Interviewer: How does the starting nanobody sit on its target, a YlxR family protein from Candidatus Stercoripulliclostridium?

Target: MYTPERMCAVCRKRLPKEKLLRIAVNSDGVRVDFSGKLQGRGAYLCKDSACIDKCIKKRMLERILKTEVPSQIYETLQSVRNGQEKAE

Starting design: QVQLQESGGGLVAAGGSLRLSCAASGNIDNILSIGWYRQAPGKERELVASIIGGFKIRYADSVKGRFTISRDNAKNTVYLAMASLKPEDTAVYYCAARVLPAFLTPRSTGGPTDYWGQGTQVTVSS

Designer: Every structure and outcome here is computed, not measured. Numbering runs sequentially along each chain, not by an antibody scheme. In the binder's CDR3, F103 nestles among target A24, N26, D28 through R31 and L38, while L104 pairs its backbone with target V30. CDR1 meets target R31, F34 and S35, and CDR2 lies against target K47 and the helix end around V80.

Interviewer: The first trial changes the binder's I to Q at position 52, R to E at 58 and P to I at 106. What happens?

Designer: Predicted affinity is far lower, and no reliable pose emerges. Binder I52 had rested on target V80, G83 and Q84, R58 had hydrogen-bonded to the target's N82 backbone, and P106 had touched target E68. Added polarity or the reversed charge could be responsible, but neither is isolated.

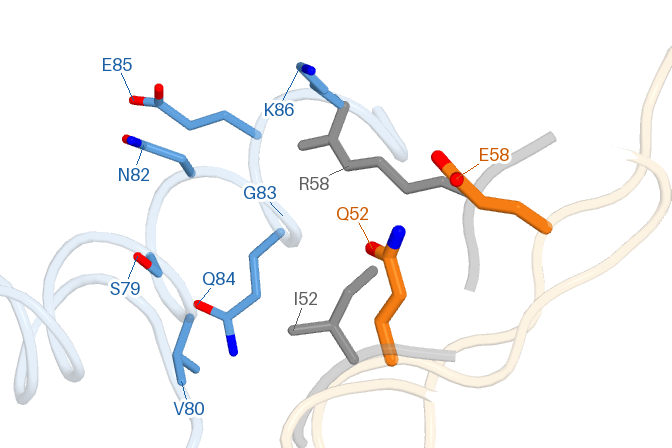
I to Q at position 52 and R to E at 58, old side chains gray and new orange, with target V80, N82 and G83 in blue. Throughout, dashed lines are the polar contacts of just the one model drawn; a bond that most other predictions lack is treated as absent in the text.

Interviewer: What about L to F at position 32, R to K at 58 and L to A at 100?

Designer: They are expected to hurt. Binder F32 reaches target S79 and V80, but K58 lacks the bond to target N82, and the short A100 no longer reaches target T76. The losses may outweigh the gain.

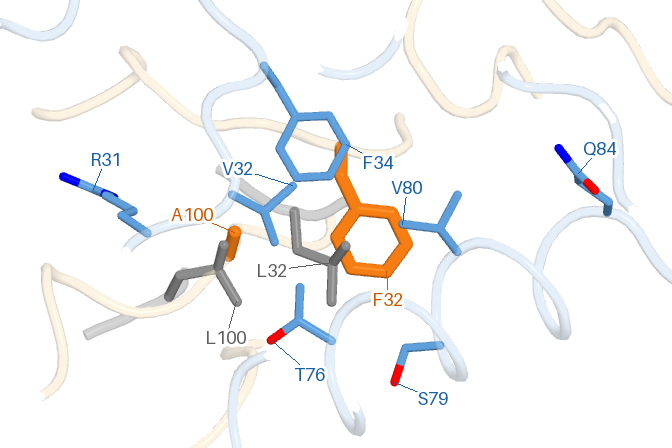
L to F at position 32 and L to A at 100, with target F34, T76, S79 and V80.

Interviewer: And I to T at position 31, G to S at 53 and F to N at 103?

Designer: The set is predicted to be very harmful, leaving the binder without a dependable placement. Binder I31 and G53 only grazed target F34, so suspicion falls on replacing the well-surrounded F103 ring with a small polar group.

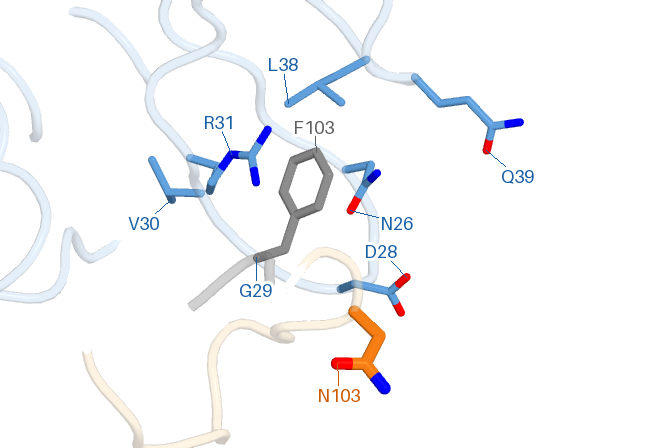
F to N at position 103, laid onto the earlier pose, with target N26, V30, R31 and L38.

Interviewer: What does K to R at position 56 do alone?

Designer: Predicted affinity is higher, making this the running best. The lysine bonded to the target's R81 backbone. Arginine bonds to target S49 and the backbones of K47 and V80, and lies along the helix end. Its broad guanidinium group probably bridges more acceptors than lysine can.

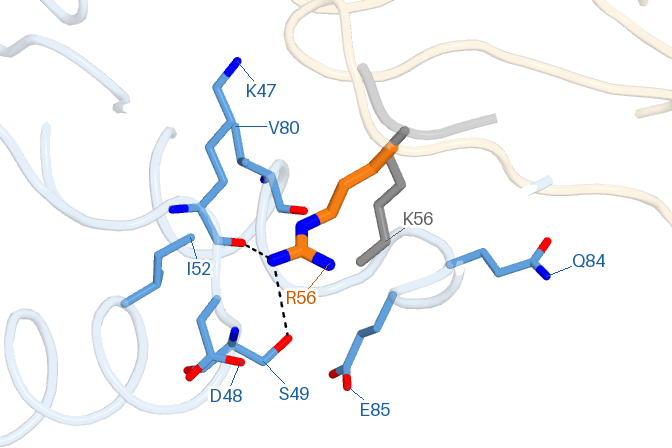
K to R at position 56, with target K47, S49, V80 and E85.

Interviewer: From there, how about I to Y at position 52, F to E at 55 and A to E at 102?

Designer: These should hurt badly, the predictions say, and no clear pose remains. Binder I52 and F55 both leaned on target V80, while A102 skimmed target R31. Bulk or charge beside that valine may fit poorly.

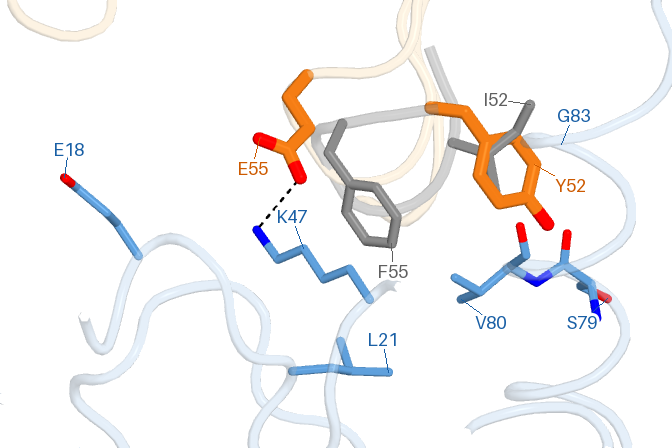
I to Y at position 52 and F to E at 55, with target K47, V80 and G83.

Interviewer: And P to M at position 106?

Designer: It is predicted to be harmless but no improvement, so it is not kept. Methionine retains proline's contact with target E68 and adds P70, to no evident benefit.

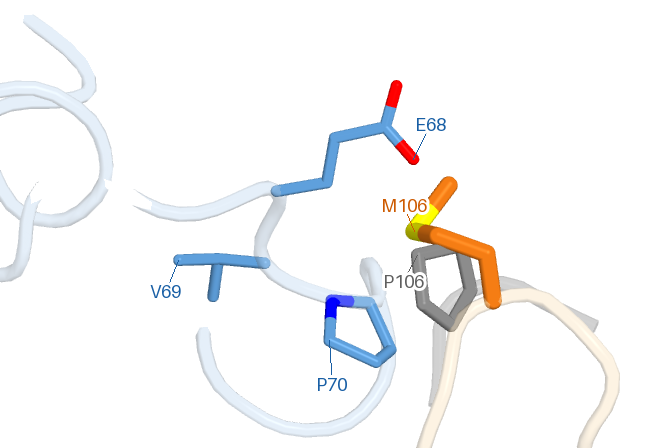
P to M at position 106, with target E68, V69 and P70.

Interviewer: What if N to D at position 30 and I to M at 31 accompany P to M at 106?

Designer: Predicted affinity is much higher, and all three enter the running best. Binder D30 turns a hydrogen bond with target R31 into a salt bridge, despite the like charge of target D33 nearby. Binder D29 gains a backbone bond with target S35 and a salt bridge with K37. Binder M31 still only grazes target F34, and M106 spans target E68 to P70. The charge pairing looks likeliest to matter, though this trial cannot establish that.

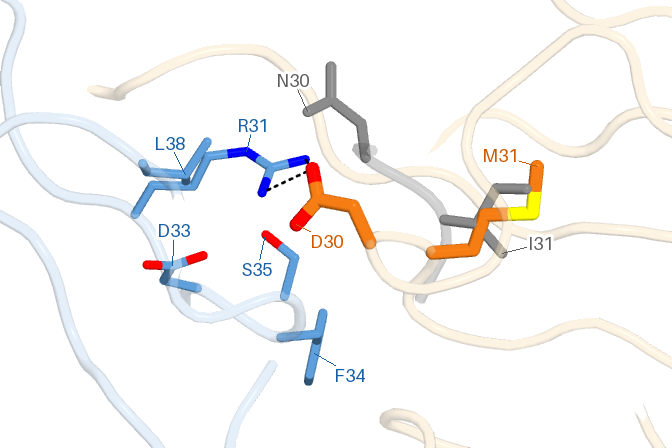
N to D at position 30 and I to M at 31, the old binder laid onto the new pose, with target R31, D33, F34 and S35.

Interviewer: How do D to Y at position 29, L to E at 32 and G to A at 53 fare?

Designer: Together they are predicted to be harmful. Binder Y29 gives up the salt bridge to target K37, and E32 loses target S79 while placing a charge against F34. Binder A53 adds contact with target F34 and V80. The acid beside an aromatic ring is one plausible cost.

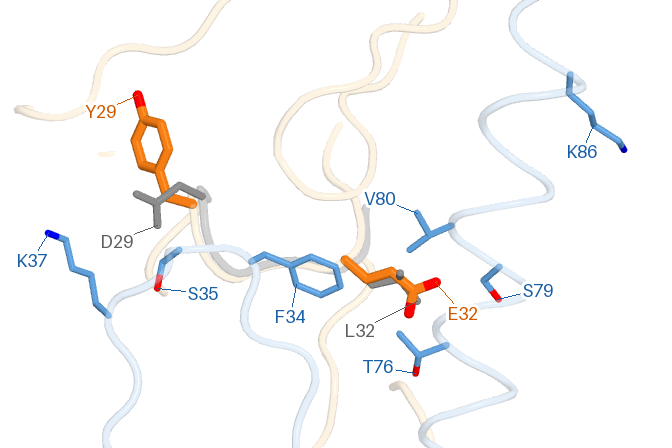
L to E at position 32 and D to Y at 29, with target F34, S35, K37 and S79.

Interviewer: And L to E at position 32 with G to N at 54 and F to Y at 55?

Designer: Predicted affinity is again lower. Binder E32 hydrogen-bonds to target S79, N54 adds a bond to the target's F34 backbone, and Y55 keeps the phenylalanine's contacts. Since both trials share E32, the target's F34 may prefer a nonpolar neighbor.

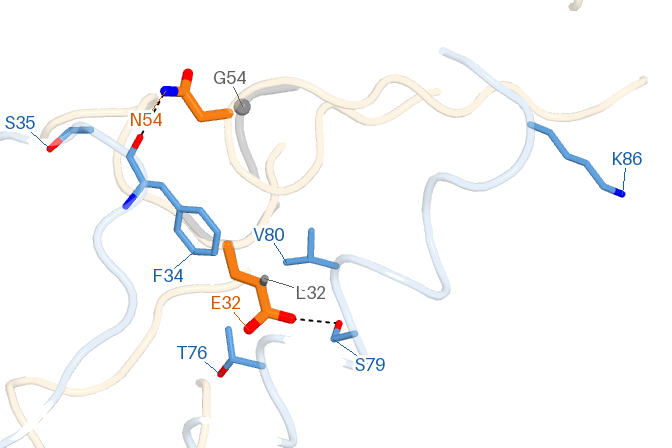
L to E at position 32 and G to N at 54, with target F34 and S79.

Interviewer: What about the reversion of D to N at position 30?

Designer: That is expected to hurt greatly. Asparagine bonds to the target backbone at V32, F34 and S35, but the salt bridge with R31 disappears, as do binder D29's links to target S35 and K37. This single substitution suggests that the aspartate anchors the loop.

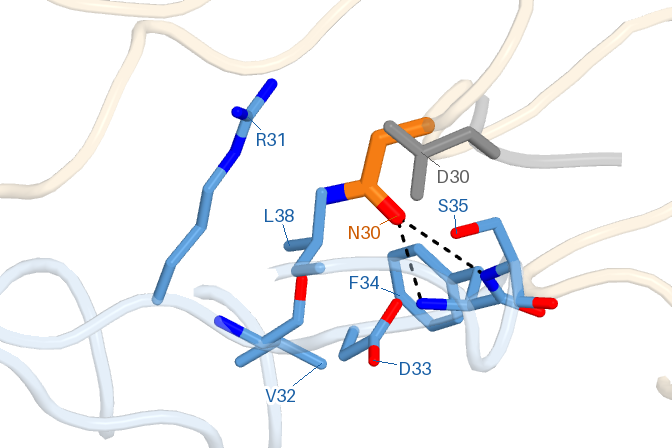
D to N at position 30, with target R31, V32, F34 and S35.

Interviewer: What comes of D to Y at position 29, I to T at 57 and P to G at 101?

Designer: Predicted affinity is about unchanged, and the running best stands. Binder Y29 loses the bonds to target S35 and K37, position 57 still has no steady contact, and G101 preserves a backbone bond to target R31. Binder D29 thus seems dispensable, unless the other substitutions compensate.

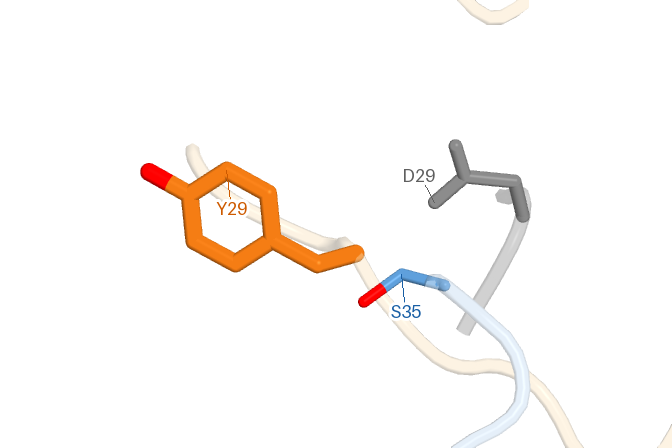
D to Y at position 29, the old binder laid onto the new pose, with target S35.

Interviewer: And G to I at position 53, with T to Y at both 105 and 109?

Designer: Predicted affinity falls sharply, with no trustworthy pose. The original residues only brushed the target, around F34, P70 and Q72 respectively. There may be too little room for these larger side chains.

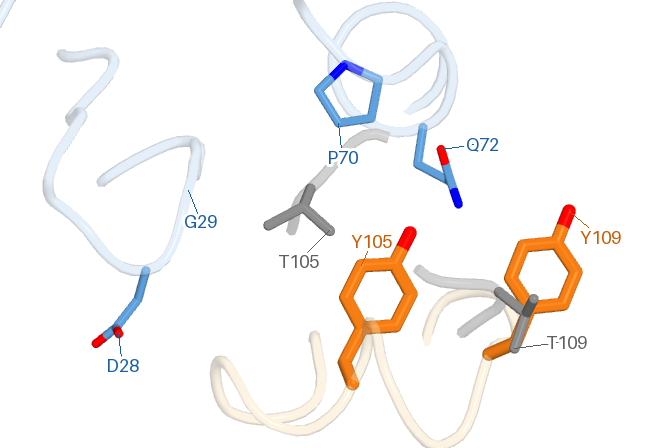
T to Y at positions 105 and 109, laid onto the earlier pose, with target D28, G29, P70 and Q72.

Interviewer: How about G to A at position 53, F to Y at 55 and P to G at 101?

Designer: The combination is predicted to be helpful and becomes the running best. Binder A53 sets a methyl against target F34 and V80, where glycine made little contact. Y55 keeps its ring contacts and adds a hydrogen bond to the target's K47 backbone, while G101 still bonds to target R31. Each appeared earlier in a set that brought no gain, so their companions may have masked a benefit.

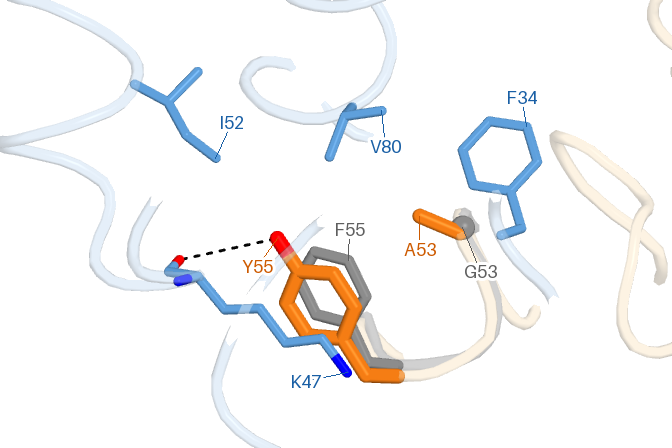
F to Y at position 55 and G to A at 53, with target F34, K47 and V80.

Interviewer: What follows from R to N at position 56, F to I at 103 and L to Y at 104?

Designer: Much lower predicted affinity. Binder N56 bonds to the target backbone at G83 instead of V80, and I103 loses target A24, N26, R31 and L38. Binder Y104 keeps its backbone pairing and adds target R31 and I73, evidently without rescuing the set.

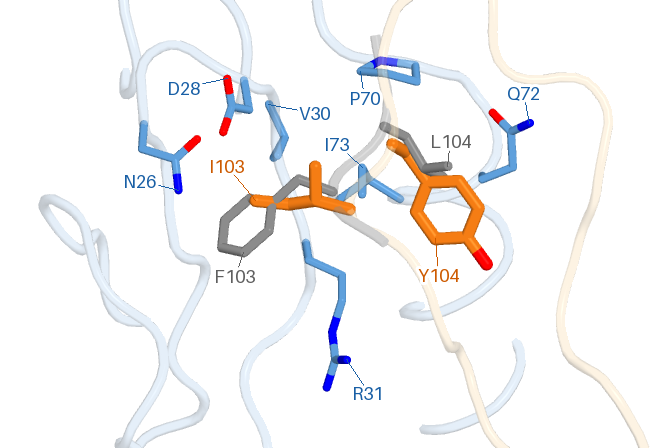
F to I at position 103 and L to Y at 104, with target N26, V30, R31 and I73.

Interviewer: And D to W at position 30?

Designer: It is predicted to be very harmful. Tryptophan cannot form the salt bridge and hardly meets target R31, while binder D29 loses its bonds too. Bulk apparently cannot replace charge here.

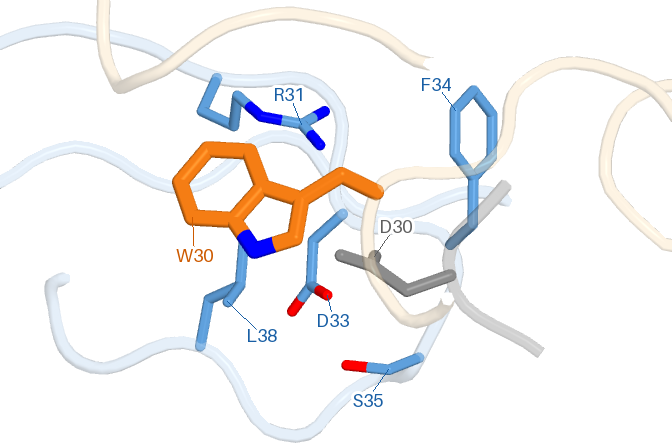
D to W at position 30, with target R31, D33, F34 and S35.

Interviewer: What does F to I at position 103 do alone?

Designer: Predicted affinity is far lower. Of the ring's contacts, isoleucine retains only target D28, G29 and V30, and binder D29 and L100 lose backbone bonds. Hydrophobicity seems insufficient without the ring's shape and reach.

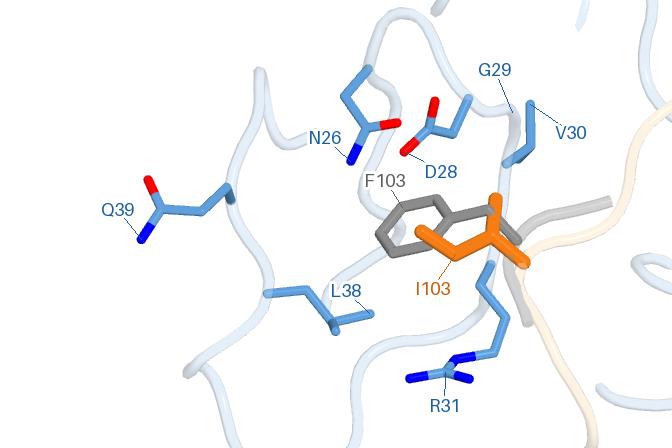
F to I at position 103, with target N26, D28, V30, R31 and L38.

Interviewer: Which design is best overall?

Designer: The one carrying D30, M31, A53, Y55, R56, G101 and M106. Its interface is confidently modelled, and its predicted affinity is far higher than at the start.

Final design: QVQLQESGGGLVAAGGSLRLSCAASGNIDDMLSIGWYRQAPGKERELVASIIAGYRIRYADSVKGRFTISRDNAKNTVYLAMASLKPEDTAVYYCAARVLGAFLTMRSTGGPTDYWGQGTQVTVSS

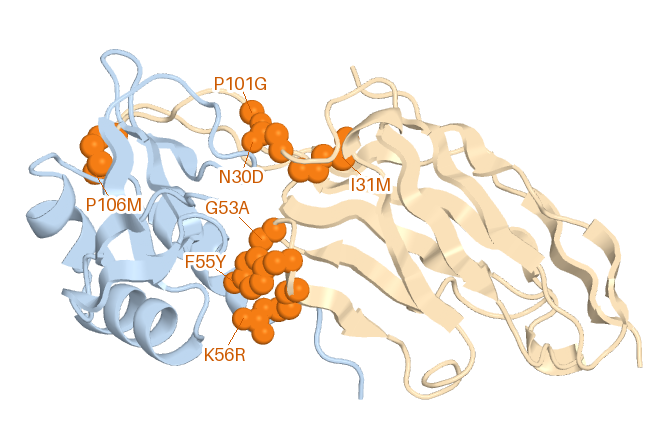
The final complex, target pale blue and binder pale orange, with side chains that differ from the start as orange spheres.

Interviewer: What does this target want from a binder?

Designer: The predictions favor aspartate at binder position 30 facing target R31, phenylalanine at 103 reaching across to target L38, and arginine at 56 bonding to the target backbone near V80. Single substitutions support all three.

Less certainly, they favor leucine at 32 and alanine at 53 against target F34, and tyrosine at 55 beside target K47, with binder I52, R58, L100 and L104 retained. They disfavor losing the charge at 30 or the ring at 103 and, judging from combined substitutions, putting acids at 32 or 55 or bulky residues at 53, 105 and 109.